# Editing a minibinder against a GNAT acetyltransferase

The target is a GNAT-family acetyltransferase protein from Rhizobium subbaraonis.

Target sequence: MKSDYRIETLAQQTALSAFALLHLVEPSFPVEDWDALAAAGSGWTCVVAQDQQGYIRGLAVYRTRRHPVAGDLMDVPIFIAASVADDAGIAEQAFEWLRNRASRCSYIRVWSAIPKALAYMQDEDAFARWDHGLIYRVQSKAPPALL

Starting binder, 76 residues: SEEVEEEDIEILEQEVIEELPGGRVKVRVRFKFKGIETEIIGPQDQPKSQKKFDKKKLIREHRILLLVFKRIAERE

Modelled complex:
């Protein structure tokens, strides 16, 4: 039986707890960069997975952009699932949340390595390359019939 | 099952995208995973003399997301 996680966009009151998870995985990531990344208007969306006790066990950071090769891309530089017992269940629920919001995208790209700073996430040359990350091809759905 | 297995992965395309120092290469693969067409486009650094794509390394390096993809494929 899978545990249920609460998957939602980052709230202001949970931002520090989400950074603690990022810091555990990538200690080099500056808190100043996280503050900028998590701020409104950054261009990035932060999503957290909370367990039944309210602890943050998952973090995803993404944006959707037009890509020169991929078309409409959901780009995911940060995707963390951290649990002693259920990291796959966290990851599944977080990825499904992303996939449900990627219906207008052709692909979801999850980066293979956590970026060490915001500058790597904003590197336009790295964005434009089509040679990194694990790529999920989003399946097209037929439009609803308007009969 | 709870594990990703090599037979879950059917390589559709493999190409060298960059030559690296020391006789190594980066490869890009497109693969089918339990009937879902999926790509890995990140480099897998391997010796140039190595002809077969290293599925064990792929699974080891991306275990969690490949398991998620397997669950999606089996559900859909």
């Amino acid at each position: 039986m899978k545990s249920d996680y609460r998957i939602e966009t980052l709230a202001q009151q949970t931002a520090l707890s989400a950074f603690a998870l990022l810091h555990l995985v990538e200690p080099s990531f500056p808190v100043e960069d996280w503050d900028a990344l998590a701020a409104a208007g950054s261009g990035w969306t932060c999503v957290v997975a909370q367990d039944q006790q309210g602890y943050i066990r998952g973090l995803a950071v993404y944006r959707t952009r037009r890509h020169p090769v991929a078309g409409d891309l959901m780009d995911v530089p940060i995707f963390i699932a951290a649990s002693v017992a259920d990291d796959a269940g966290i990851a599944e629920q977080a990825f499904e949340w992303l996939r449900n919001r990627a219906s207008r995208c052709s692909y979801i790209r999850v980066w293979s390595a956590i970026p060490k700073a915001l500058a790597y996430m904003q590197d336009e040359d790295a964005f434009a390359r089509w040679d990194h990350g694990l790529i999920y091809r989003v399946q097209s759905k037929a439009p609803p019939a308007l009969l | 099952s709870e594990e990703v297995e090599e037979e879950d992965i059917e390589i559709l395309e493999q190409e060298v995208i960059e030559e690296l120092p020391g006789g190594r290469v980066k490869v890009r693969v497109r693969f089918k995973f339990k009937g879902i067409e999926t790509e890995i486009i990140g480099p897998q650094d391997q010796p140039k003399s190595q002809k077969k794509f290293d599925k064990k390394k792929l699974i080891r390096e991306h275990r969690i997301l490949l398991l998620v993809f397997k669950r999606i494929a089996e559900r859909e």

The site spans a target helix (D87 to R99), neighbouring strands (including F79, V110 and L134 to R137) and a loop (W130 to G133). All structures and binding outcomes here are computed, and none has been checked by experiment. Edits are always to the binder, and each mutant is compared with the parent sequence, the best design so far.

## 1. I17L/E39F

Both sit in binder strands: I17 grazes target D131, and E39 pairs its backbone with target I135. What is the binding outcome?

Prediction: No meaningful shift, so the parent sequence stays. F39 keeps the pairing, which needs no particular side chain, and leans on target I135, while binder I41 loses its packing there. L17 still only grazes the target.

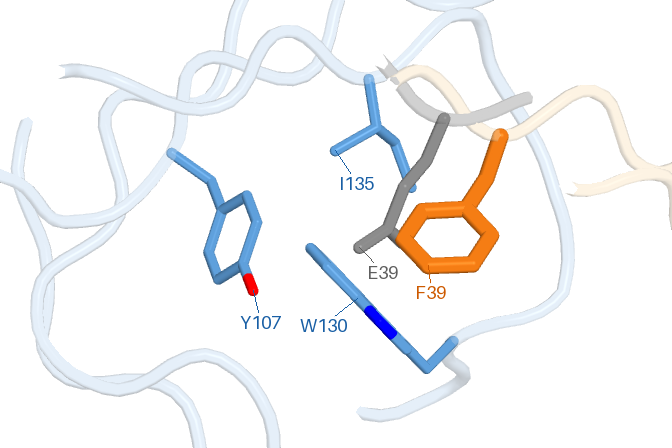
E39F near target Y107, W130 and I135, with the old side chain gray, the new one orange and target residues blue. Only one of the repeated predictions is pictured each time, with dashes for its possible hydrogen bonds; some don't hold up in repeat predictions, and the text doesn't count them.

## 2. K32R/E37N

Binder strand residue K32 has no stable target contact, while loop residue E37 forms a salt bridge with target R137. Do these edits weaken the interaction?

Prediction: No, it tightens, and this becomes the parent sequence. Neither new residue holds the target, but binder E39 takes over the bridge to target R137, and binder K26 gains one to target D131. The benefit may come from this rearranged charge pairing.

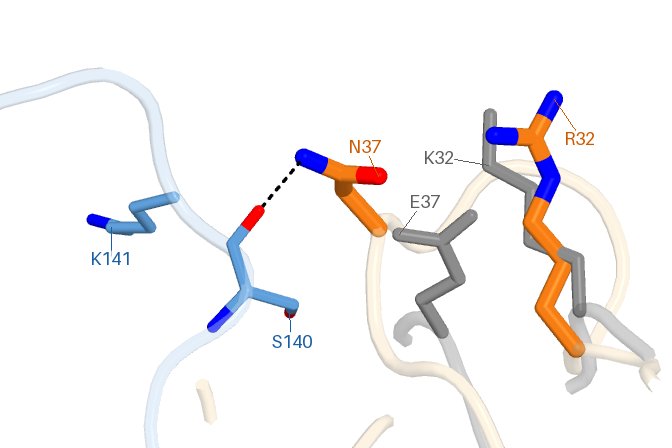
E37N and K32R with target S140 and K141, the old binder overlaid on the new pose.

## 3. N37S/E76Y

In the binder's loops, N37 makes no lasting contact and E76 bridges to target R99. Can this pair be regarded as beneficial?

Prediction: No, it is detrimental. S37 merely brushes target Q139, and Y76 finds no partner. Losing the acid opposite the target's arginine is a plausible cause.

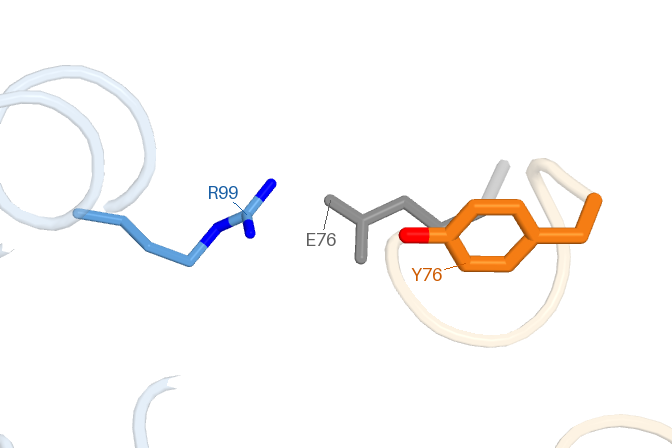
E76Y with target R99.

## 4. R24M/N37G

Neither binder strand residue R24 nor loop residue N37 holds the target steadily. How do these edits alter recognition?

Prediction: Recognition improves, and both edits are carried forward. The new residues make no steady contact either, but binder T38 gains a hydrogen bond to the backbone of target R137. Glycine's flexibility may let the loop settle closer.

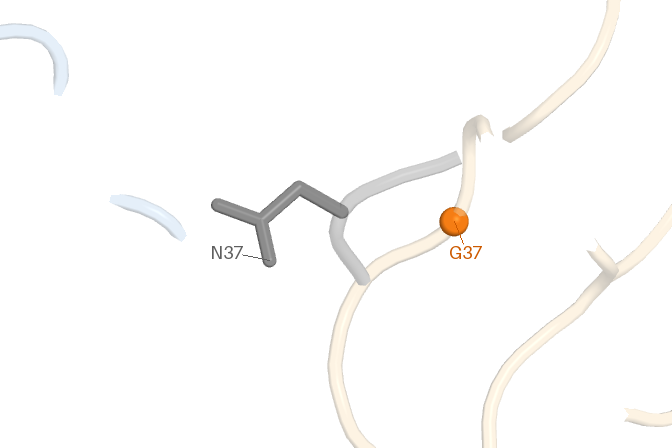
N37G, with the old binder overlaid on the new pose and no target residue near enough to draw.

## 5. V68I/R75Y

On the binder helix, V68 nestles against target A91, E92 and F95, and R75 bridges to target E92 and E96. What happens to binding?

Prediction: A large reduction. I68 additionally reaches target F79, while Y75 offers only a hydrogen bond to target E92. Binder T38 also loses its bond to target R137. Lost charge pairing or crowding by the larger isoleucine could be responsible.

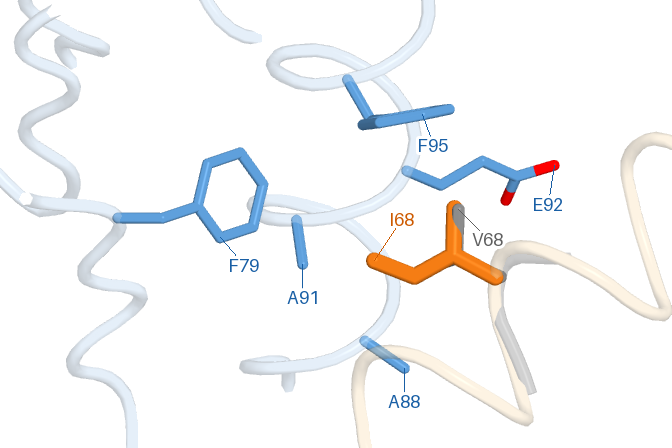
V68I among target F79, A88, A91, E92 and F95.

## 6. R28A/E39D/V68K

Binder strand residue R28 hydrogen-bonds to the backbone of target W130. E39 now meets target R137 through both backbone and side chain, and V68 rests against target A91, E92 and F95. Is the interaction weakened?

Prediction: Yes, severely. No reliable binding arrangement emerges, so the new contacts cannot be read. Burying lysine's charge beside target F95 could be costly, as could removing the R28 bond.

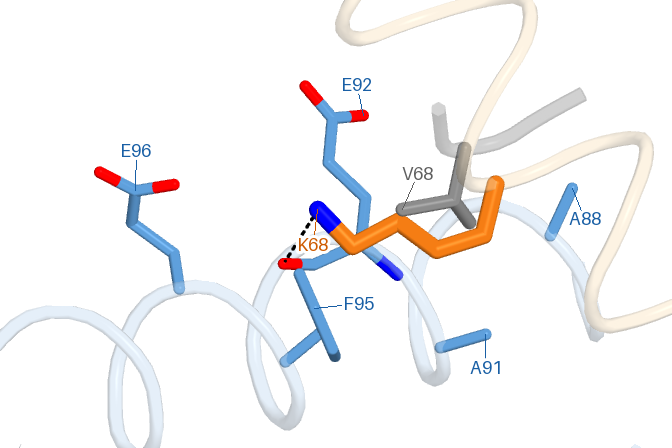
V68K with target A88, A91, E92, F95 and E96.

## 7. R63L/L65F

On the binder helix, R63 has no steady partner in the parent sequence, while L65 lies against target F79, V110 and L134. Do these edits benefit engagement?

Prediction: No, they are strongly detrimental. L63 has no partner either, and F65 keeps target F79 and V110 but loses L134. A rigid ring may fit this hydrophobic patch poorly, though the R63 edit could contribute.

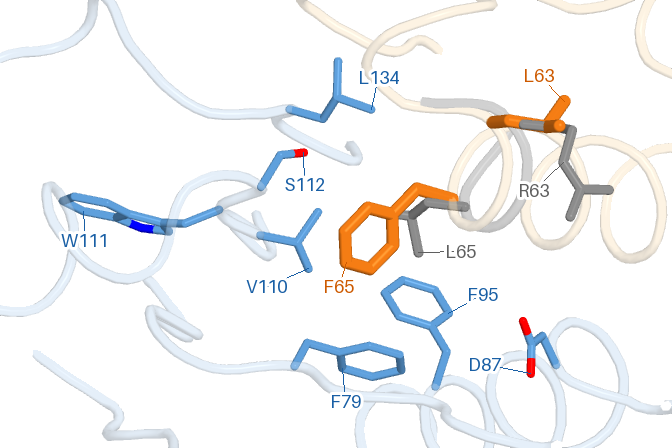
L65F and R63L with target F79, D87, F95, V110, W111, S112 and L134.

## 8. G42P/F69R

Binder strand residue G42 skims target G133 and L134, and helix residue F69 sits against target F95, L134 and Y136. How does recognition change?

Prediction: It worsens greatly. R69 hydrogen-bonds to the backbone of target L134 and I135 but abandons F95, and P42 just brushes target S112. Binder T38 loses its hold on target Y136 and R137. Charge in a hydrophobic patch and proline in a strand are both plausible liabilities.

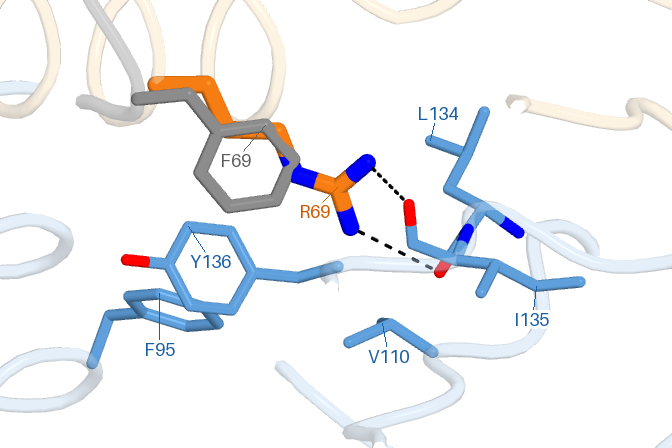
F69R with target F95, V110, L134, I135 and Y136.

## 9. T38V/R63Y

Binder loop residue T38 touches target Y136 and Q139 and hydrogen-bonds to the backbone of target R137. Helix residue R63 has no lasting contact. What is the outcome for binding?

Prediction: A reduction. V38 retains only target Y136 and Y63 finds no partner, although binder G37 gains a backbone bond to target Q139. Valine resembles threonine in shape, so the missing hydroxyl may matter.

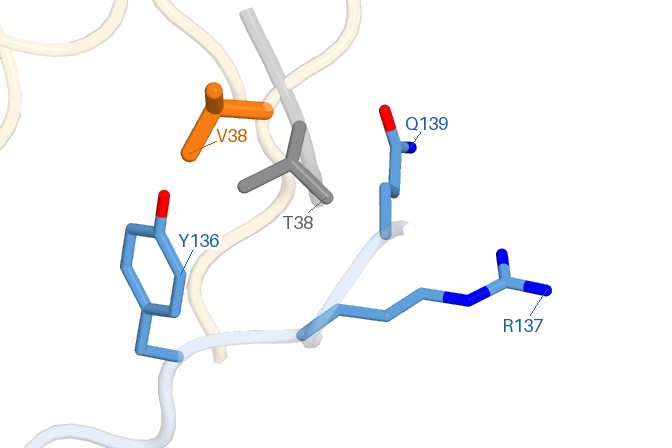
T38V with target Y136, R137 and Q139.

## 10. K26R/E39D/L65K

In the binder strands, K26 bridges to target D131 and E39 to target R137. Helix residue L65 contacts target F79, V110 and L134. Does this trio weaken the interaction?

Prediction: No, it is essentially unaffected, and the parent sequence stays. R26 and D39 preserve their charges and bridges. K65 loses target F79 but still lies along V110 and L134, and hydrogen-bonds to the target's W111 backbone. Its flexible hydrocarbon stem probably stands in for leucine.

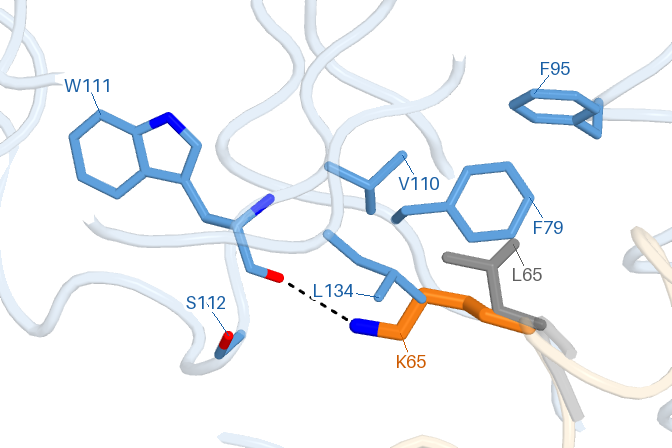
L65K with target F79, F95, V110, W111, S112 and L134.

## 11. I17V/P43Y/R71H

In the binder strands, I17 touches target D131, and P43 touches target D131 and H132. Helix residue R71 bridges to target E92. Can these edits be considered beneficial?

Prediction: Yes, and the mutant becomes the parent sequence. Y43 spreads across target W130, D131, H132 and I135 and hydrogen-bonds to the W130 backbone. H71 holds target E92 by a hydrogen bond, while V17 drops out of contact. Tyrosine's broad coverage is the likeliest, though not isolated, source of the gain.

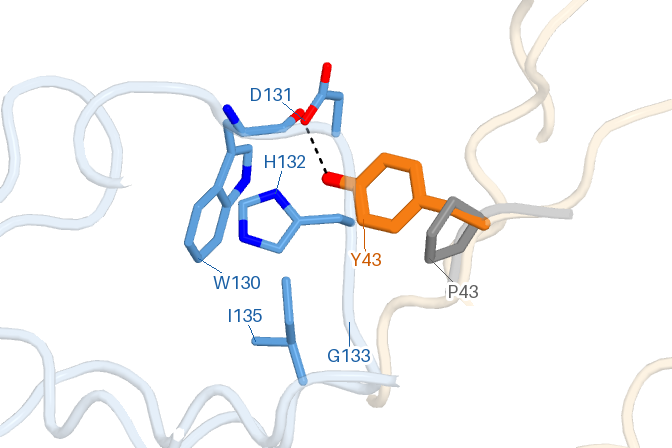
P43Y with target W130, D131, H132, G133 and I135.

## 12. F31E/F69L

Binder strand residue F31 makes no stable target contact, whereas helix residue F69 meets target F95, L134 and Y136. How is recognition altered?

Prediction: It worsens. L69 keeps target F95 and Y136 but loses L134, and binder L65 shifts from target F79 to F95. Leucine may underfill the space. E31 stays out of contact but could disturb the binder's fold.

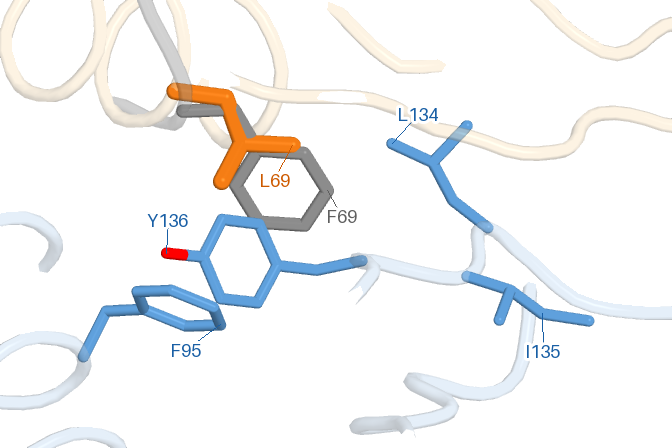
F69L with target F95, L134, I135 and Y136.

## 13. K26R/H62N

Binder strand residue K26 hydrogen-bonds to the backbone of target D131, and helix residue H62 rests on target L134. What does this pair do to binding?

Prediction: No meaningful shift, so neither edit is kept. R26 exchanges the backbone bond for a salt bridge with target D131, and N62 still touches target L134. Each replacement seems to fill much the same role.

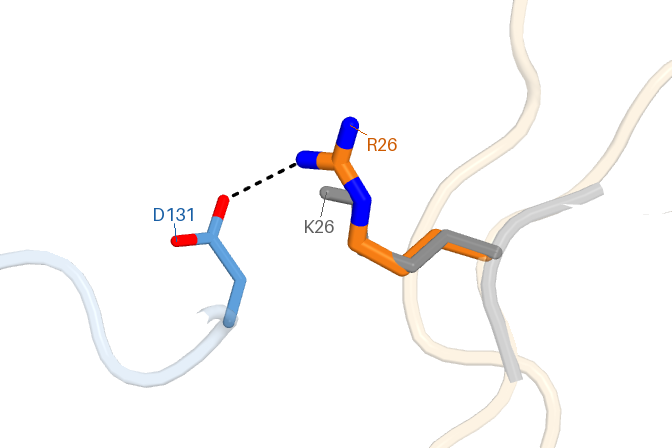
K26R with target D131.

## 14. Y43K/I72W

Binder strand residue Y43 covers target W130, D131, H132 and I135, while helix residue I72 contacts target F95 and E96. Do these edits loosen the interaction?

Prediction: Yes, they weaken it. K43 keeps the bond to the target's W130 backbone but otherwise rests only on D131. W72 extends to target R99. The shrunken coverage suggests that the ring at binder position 43 matters, though tryptophan's bulk may also hurt.

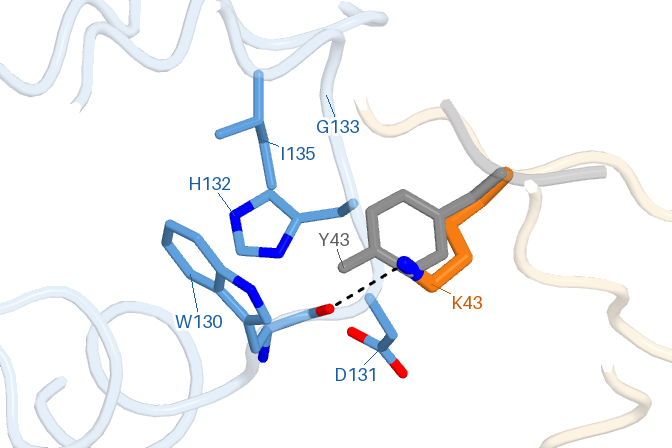
Y43K with target W130, D131, H132, G133 and I135.

## 15. I41P/V68A

Binder strand residue I41 pairs its backbone with target I135, and helix residue V68 sits against target A91, E92 and F95. Is this mutant beneficial for engagement?

Prediction: No, it is highly detrimental. Proline has no backbone NH to donate, and the pairing disappears, as does that of binder E39 with target R137. A68 no longer reaches target F95. Both the broken pairing and the thinner packing probably contribute.

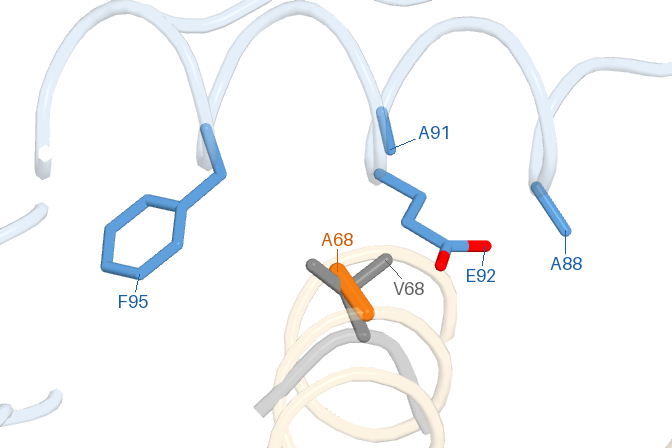
V68A with target A88, A91, E92 and F95.

## 16. G42S/D45E

In a binder strand, G42 lightly touches target G133 and L134, and D45 has no steady partner. How do these edits affect recognition?

Prediction: Recognition is unchanged, and the parent sequence stays. S42 makes the same glancing contacts and E45 remains unengaged, so these modest changes appear to be tolerated.

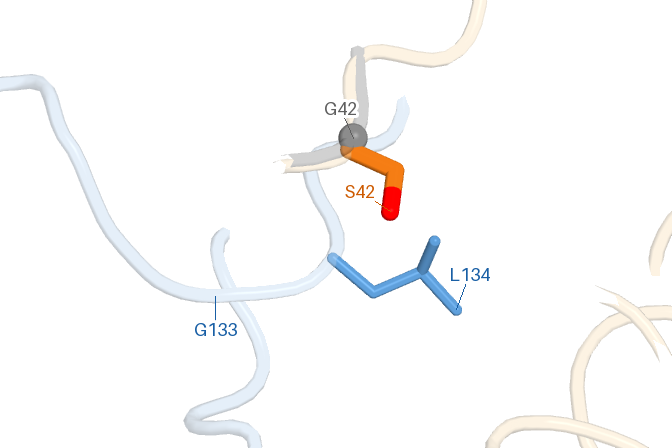
G42S with target G133 and L134.

## What does this target want from a binder?

The best design is mutant 11, carrying I17V/R24M/K32R/E37G/P43Y/R71H relative to the start. Its predicted binding is far better, and its interface is modelled with confidence.

Final sequence: SEEVEEEDIEILEQEVVEELPGGMVKVRVRFRFKGIGTEIIGYQDQPKSQKKFDKKKLIREHRILLLVFKHIAERE

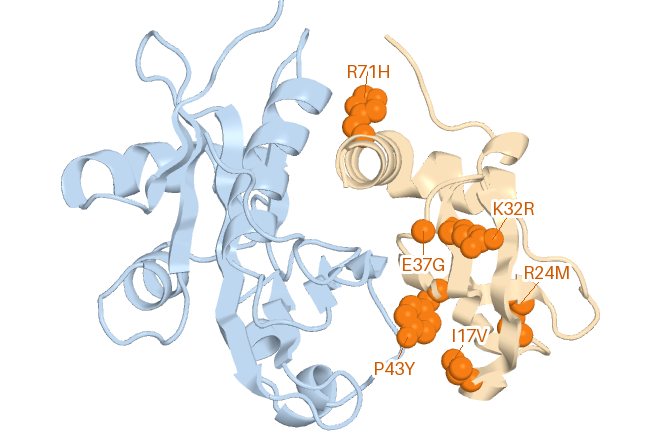
The whole final complex, with the target pale blue, the binder pale orange and side chains that differ from the start as orange spheres.

Because edits came in groups, advice on single positions is inferred. The predictions favor a binder strand that pairs through positions 39 and 41 with target R137 and I135. They favor tyrosine at binder position 43 against the target's W130 loop, and glycine and threonine at binder positions 37 and 38.

On the binder helix, they favor valine at 68, phenylalanine at 69 and isoleucine at 72 around target F95. Binder position 65, facing target V110 and L134, suits leucine and tolerates lysine.

Around this core, they favor complementary charges: lysine or arginine at binder 26 for target D131, an acid at binder 39 for target R137, binder R75 for target E92 and E96, and binder E76 for target R99.

The predictions argue against proline at binder positions 41 and 42, a ring at 65, resizing 68, positive charge at 68 or 69, and trading the charges at 75 and 76 for tyrosine.